Researcher: The target is a UTRA domain-containing protein: MRLLKLLQIYEVDGITPKHRSERFDFDEIQGQTFREMNPTEVGSPMILSGIHRYIPFKTTRVQAIDQDGLDFRVLTRNTIYHFEVYTDRKAT

The starting minibinder is: QFDEEKPYSPEVEKLAQKIFKKLYDRMEEEGIVSGDEDDDSSQEELKLLIKIFYSILRVVEEVLQ

The predicted pose of the binder on its target:
Amino acid sequence: MRLLKLLQIYEVDGITPKHRSERFDFDEIQGQTFREMNPTEVGSPMILSGIHRYIPFKTTRVQAIDQDGLDFRVLTRNTIYHFEVYTDRKAT
Amino acid sequence: QFDEEKPYSPEVEKLAQKIFKKLYDRMEEEGIVSGDEDDDSSQEELKLLIKIFYSILRVVEEVLQ
Repeated sequence: MRLLKLLQIYEVDGITPKHRSERFDFDEIQGQTFREMNPTEVGSPMILSGIHRYIPFKTTRVQAIDQDGLDFRVLTRNTIYHFEVYTDRKAT
Repeated sequence: QFDEEKPYSPEVEKLAQKIFKKLYDRMEEEGIVSGDEDDDSSQEELKLLIKIFYSILRVVEEVLQ
């Protein structure tokens, strides 16, 4: 299973940072590294488990995926998530 | 609690992911889980789903050994 660091969370415009909704504090997960529990595929939710903190996270169904090198962007219904892909964590 | 740091073989991981997906789809179909919101109100549900996934990993490893 690959590792994804959540760098930034955007509104669907891909520009406006999304920090908090009425029911969810995105700042609690931003900057965290997650294990990708399911393969990220259009039509399936992302299901993520924090590796440094015990923080589960699930998205709505993925609508679009864009990967450019290590930059991995996922569009869901209301949100764009910008991840950095890691294959392994360096010591220290 | 979790064995998330233990490496599992790709065969075990692949089968566990298939089983988990089938289980999740069935639970969603039956209304046990919500499928349509990025919603922190399901945090206890997500913690349970993560525990279920790792239980599946252990069972699959034992079955395939």

All structures and binding outcomes here are computed predictions, not measurements.

The first step combines E5A, D40G and S41G in the binder's loops. D40 rests against target R23 and F24, while the other two make no steady contact. Would these mutations tighten or loosen the grip?

Modeller: Tighten it greatly, by prediction, so this becomes the parent sequence. The binder shifts, and G40 forms a backbone-to-backbone hydrogen bond with target K58. G41 grazes that lysine, and A5 grazes target R35 and I51. Glycine's flexibility may let the loop settle closer, but no single mutation can take the credit.

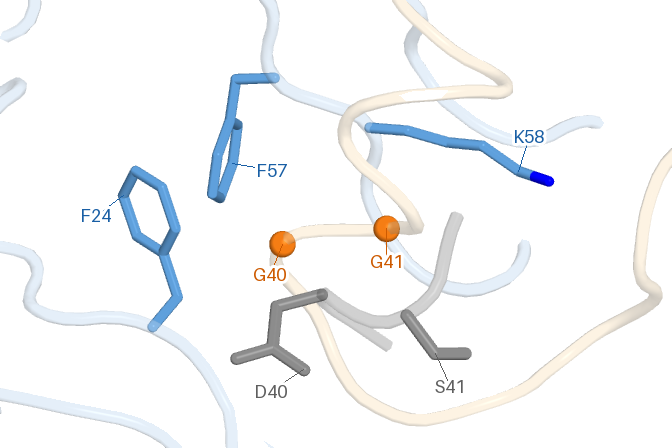
D40G and S41G near target F24, F57 and K58, with the old binder overlaid on the new pose, old side chains gray, new ones orange and target residues blue. Only one of the repeated predictions is pictured each time, with dashes for its possible hydrogen bonds; the text follows the consensus of the predictions, so the two can differ.

Researcher: Binder F53, in helix 2, lies against target R35 and M37. Does F53Y improve recognition?

Modeller: No, predicted recognition worsens sharply. The variant has no reliable pose, so contacts cannot explain the loss.

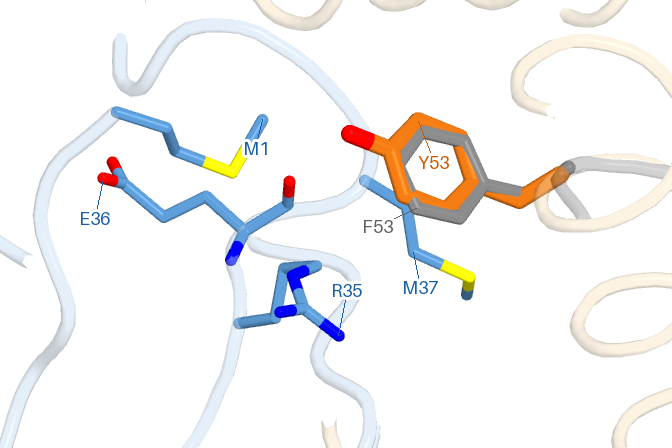
F53Y overlaid on the parent's pose, near target M1, R35, E36 and M37.

Researcher: Binder loop residue D39 touches target F26 and T59 and hydrogen-bonds to T79, Y81 and the T60 backbone. Where does D39E land relative to the parent sequence?

Modeller: Far below it in predicted binding. Glutamate reaches target K18 for a salt bridge but loses the bonds to T60 and Y81. The charge is unchanged, so the site probably needs aspartate's shorter reach.

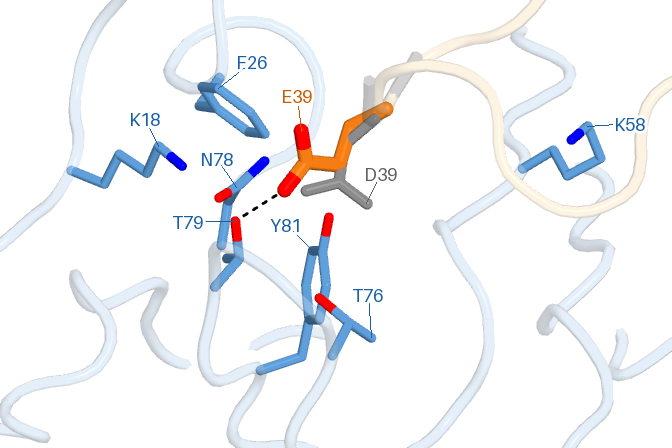
D39E among target K18, F26, K58, T76, N78, T79 and Y81.

Researcher: I50, in helix 2, contacts target M37, S49 and P56. If the binder carried I50V, would binding get stronger?

Modeller: Yes, it is predicted to strengthen, and V50 is kept. Valine still meets target M37 and P56 but leaves S49. The smaller hydrophobic side chain may seat the helix more comfortably.

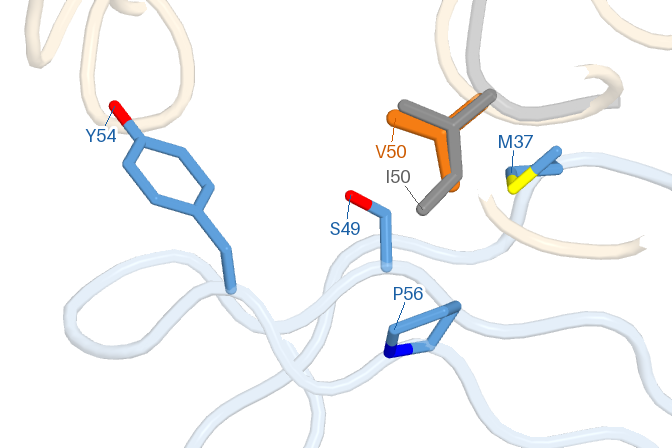
I50V beside target M37, S49, Y54 and P56.

Researcher: Binder loop residue P7 only brushes target M1 and D88. Is binding increased, decreased or unchanged with P7Y?

Modeller: Increased, in the model, and Y7 joins the parent sequence. It lies against target M1, D88 and R89, its broad ring plausibly covering surface that proline hardly reaches.

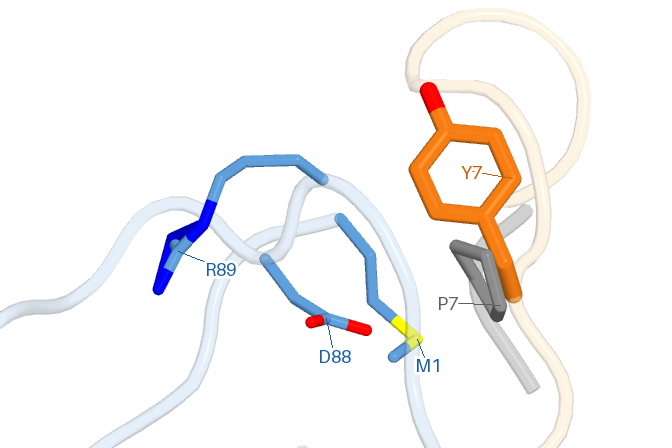
P7Y beside target M1, D88 and R89.

Researcher: In binder helix 1, Q17 hydrogen-bonds to the target's E36 backbone and touches M37, N38 and P39, while K21 touches that same proline. Would Q17R and K21R, together with F53Y, tighten or loosen the grip?

Modeller: Loosen it greatly, the prediction says. R21 adds a salt bridge to target E41 and a hydrogen bond to S44, and Y53 retains phenylalanine's neighbours, but R17 loses the backbone bond. Blame is hard to divide, although F53Y also fares badly alone.

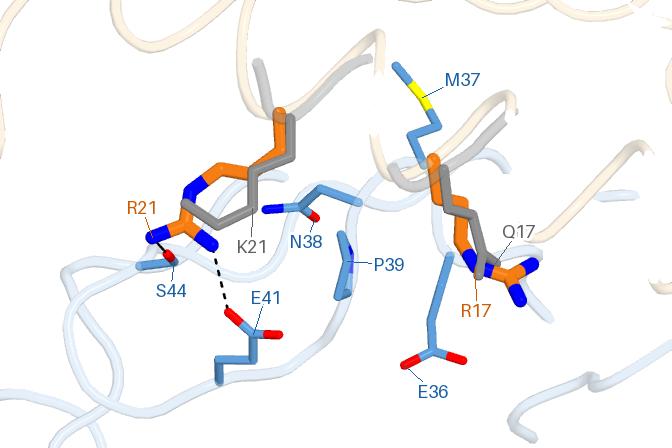
Q17R and K21R near target E36, M37, N38, P39, E41 and S44.

Researcher: Does Q17T, changing only that backbone-bonding glutamine, improve recognition?

Modeller: No, modelled recognition is much worse. Threonine touches target M37 and N38 but seems too short to reach the E36 backbone.

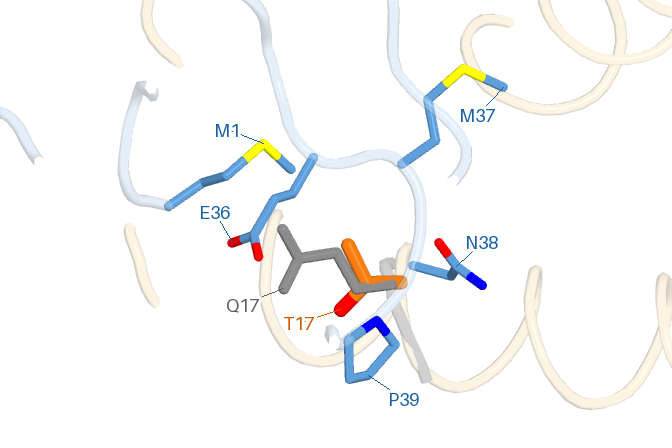
Q17T near target M1, E36, M37, N38 and P39.

Researcher: Binder E13, in helix 1, touches target M1 and bonds to the R2 backbone. In helix 2, L49 grazes target M37, which binder F53 also contacts. Where does the E13W, L49W, F53Q variant land?

Modeller: About on par in predicted binding, so the parent sequence stays. In a shifted pose, W13 covers target M1 and M37 through P39, W49 meets target K58, and Q53 bonds to the target's M37 backbone. These gains may offset lost bonds from the binder's backbone to target R35.

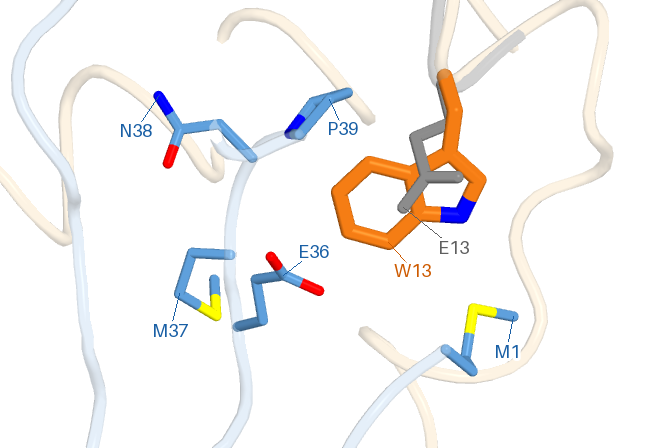
E13W near target M1, E36, M37, N38 and P39, with the old binder overlaid on the new pose.

Researcher: If the binder carried Q17Y, putting a ring where glutamine bonds to target E36, would binding get stronger?

Modeller: No, it is expected to weaken greatly. The ring may be too bulky, but without a dependable pose that is conjecture.

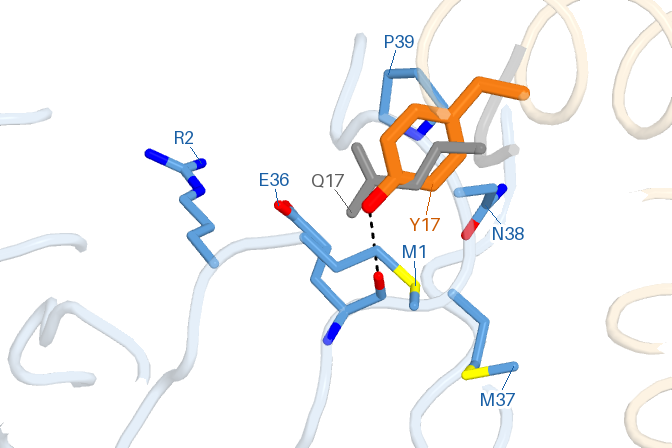
Q17Y near target M1, R2, E36, M37, N38 and P39.

Researcher: This step combines Q17W, D39G and Y54Q. The first two replace the polar residues already described, and the binder's Y54, in helix 2, hydrogen-bonds to target R35. How would you classify the effect on binding?

Modeller: Greatly decreased, as computed, with a shifted pose. W17 bonds to target E41 instead of E36, Q54 touches target M37, and G39 has just a backbone bond to target K58. Losing aspartate's network probably hurts, though this step does not isolate it.

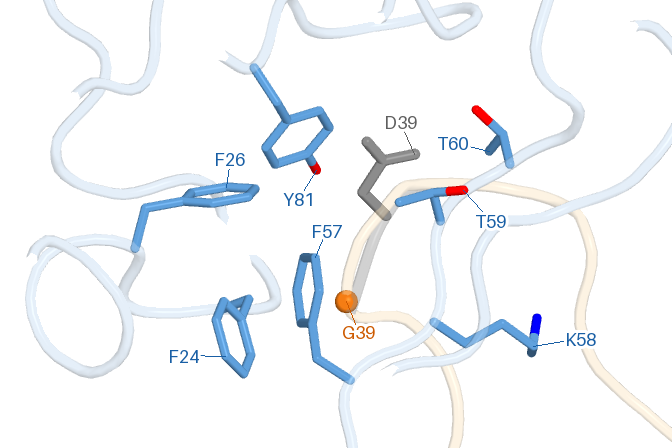
D39G among target F24, F26, F57, K58, T59, T60 and Y81.

Researcher: Binder loop residue Y8 leans on target R35. Would Y8E tighten or loosen the grip?

Modeller: Loosen it, by prediction. Despite its opposite charge, glutamate finds no steady contact, suggesting that a ring suits this arginine better here.

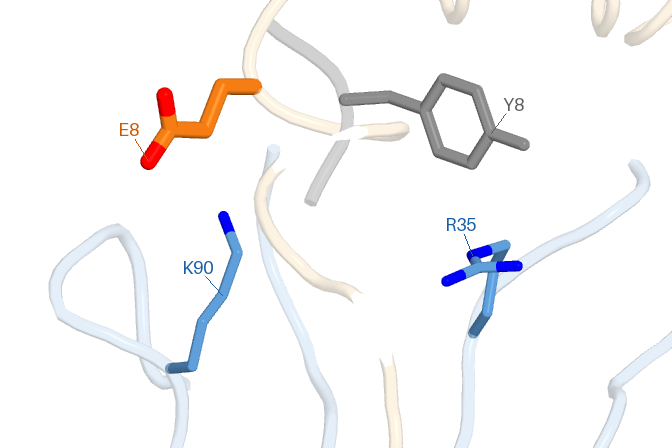
Y8E near target R35 and K90.

Researcher: Binder L46, in helix 2, sits against target P56, F57 and K58. Does L46D improve recognition?

Modeller: No, predicted recognition falls steeply. Aspartate bonds to the target's K58 backbone but loses F57. Placing a charge on this largely nonpolar patch is probably costly.

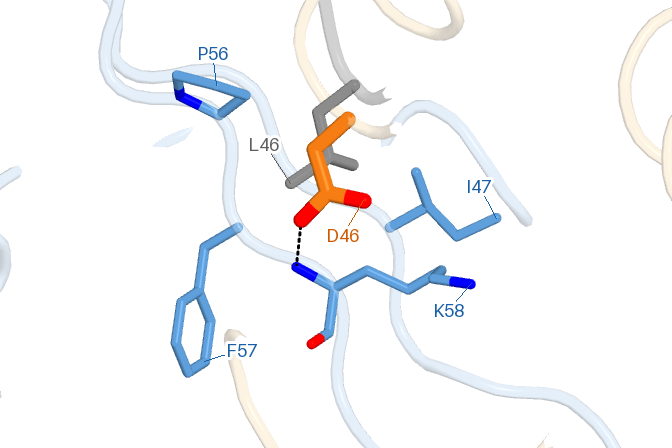
L46D beside target I47, P56, F57 and K58.

Researcher: Where does L46V, on that same patch, land relative to the parent sequence?

Modeller: Below it in the predictions, though less severely. Valine touches the same target residues as leucine, so the contacts here offer little explanation. Its shorter side chain may fill the space less well.

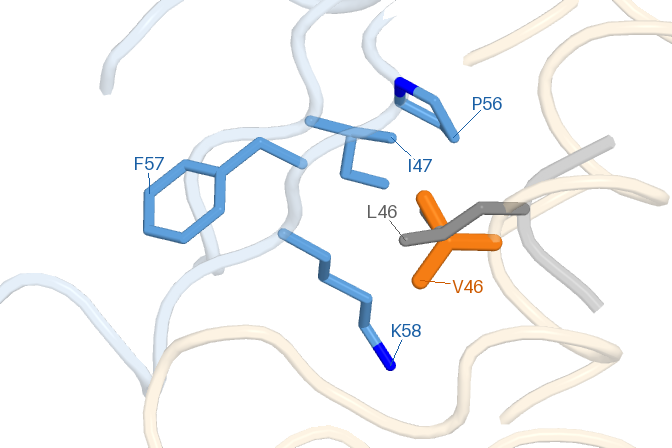
L46V beside target I47, P56, F57 and K58.

Researcher: Binder Y7 and E13 both touch target M1, and Q43, in helix 2, bonds to the target's P56 backbone. With Y7D, E13T and Q43I, would binding get stronger?

Modeller: No, modelled binding weakens greatly. D7 and T13 lose steady contact, and I43 touches target P56 without the hydrogen bond. Any of these losses could contribute.

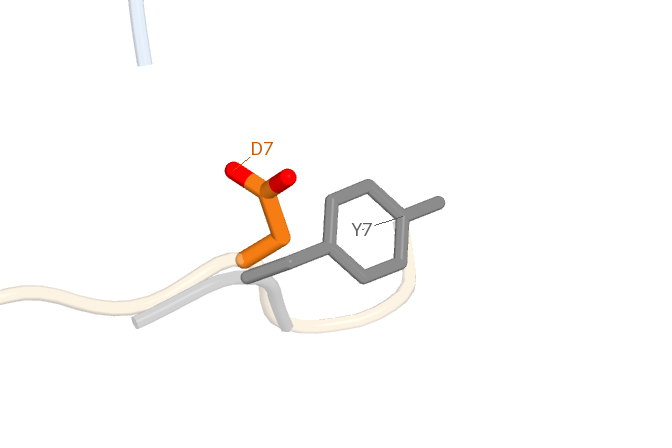
Y7D with the old binder overlaid on the new pose and no target residue close enough to draw.

Researcher: In the binder's loops, F2 touches target Y54 and G40 bonds to target K58. E28, in helix 1, forms a salt bridge with target R61. Is binding increased, decreased or unchanged with F2L, E28Y and G40I?

Modeller: Greatly decreased, by prediction. L2 loses contact and Y28 merely brushes the arginine. I40 keeps the backbone bond and adds target F24, F26 and F57. The lost ring contact, the lost salt bridge or a stiffer loop could be responsible.

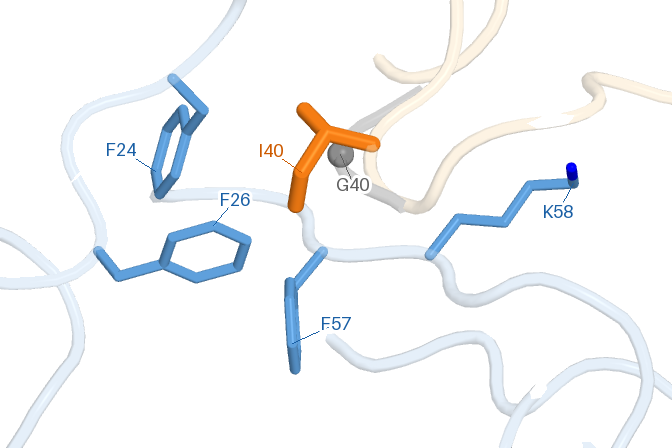
G40I among target F24, F26, F57 and K58.

Researcher: Back at the glutamine bonded to target E36, would Q17M tighten or loosen the grip?

Modeller: Loosen it greatly, in the model. Methionine is similar in size and still touches target M37, N38 and P39, but cannot donate the hydrogen bond. That points to glutamine's amide as the important feature.

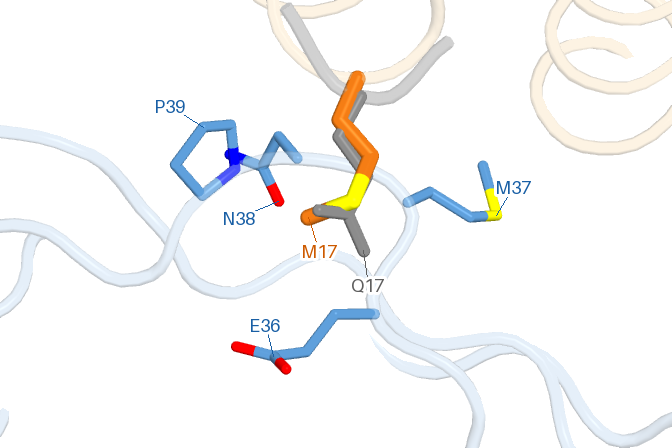
Q17M beside target E36, M37, N38 and P39.

Researcher: Binder loop residue E4 touches target I51 and Y54, and its backbone bonds to target R35. Does E4Y improve recognition?

Modeller: Yes, predicted recognition improves, and Y4 is carried forward. Its partners are unchanged, so the ring may simply suit those hydrophobic neighbours better than a carboxylate does. Elsewhere, binder Y54 switches its hydrogen bond from target R35 to S49.

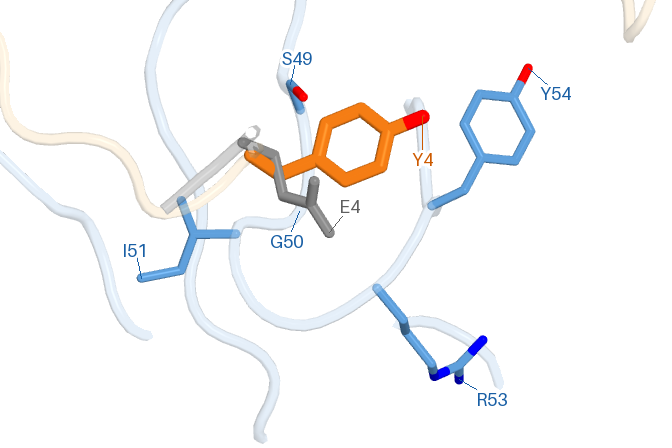
E4Y near target S49, G50, I51, R53 and Y54.

Researcher: E13K reverses the charge of the binder residue touching target M1 and the R2 backbone. Where does it land?

Modeller: Far below the parent sequence in predicted binding. Lysine gains a salt bridge with target D88 but loses the backbone bond and approaches the target's positive R35. Repulsion there may also explain why binder Y4 loses its contacts.

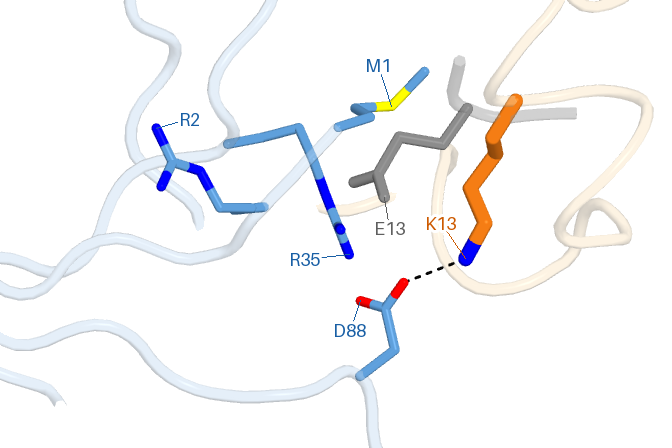
E13K near target M1, R2, R35 and D88.

Researcher: Which design ranks highest overall?

Modeller: The one carrying E4Y, E5A, P7Y, D40G, S41G and I50V. Its interface is confidently modelled, and its predicted binding is far better than the start's: QFDYAKYYSPEVEKLAQKIFKKLYDRMEEEGIVSGDEDDGGSQEELKLLVKIFYSILRVVEEVLQ

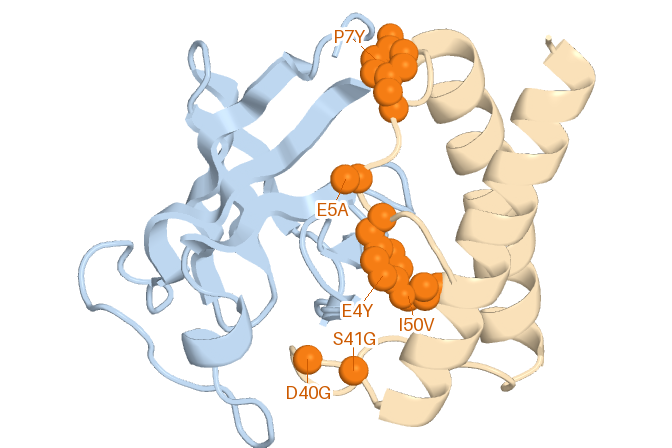
The final complex, with the target pale blue, the binder pale orange and side chains that differ from the start as orange spheres.

Researcher: What does this target want from a binder?

Modeller: The predictions favor aromatic rings at binder positions 4, 7 and 8, against target I51, M1 and R35 respectively. They favor precisely sized polar groups too: glutamine at 17 for the target's E36 backbone, and aspartate at 39 for the site around target T60 and Y81. In helix 2, they prefer leucine at 46, valine at 50 and phenylalanine at 53, covering target P56, F57 and M37. Glycines at 40 and 41 look useful, though the evidence comes only from combined mutations.

They disfavor replacing binder Q17, lengthening D39, shortening L46, or placing an acid at 8 or 46, lysine at 13 or tyrosine at 53. Trading a well-placed hydrogen bond to the target's backbone for a new salt bridge repeatedly accompanies weaker predicted binding.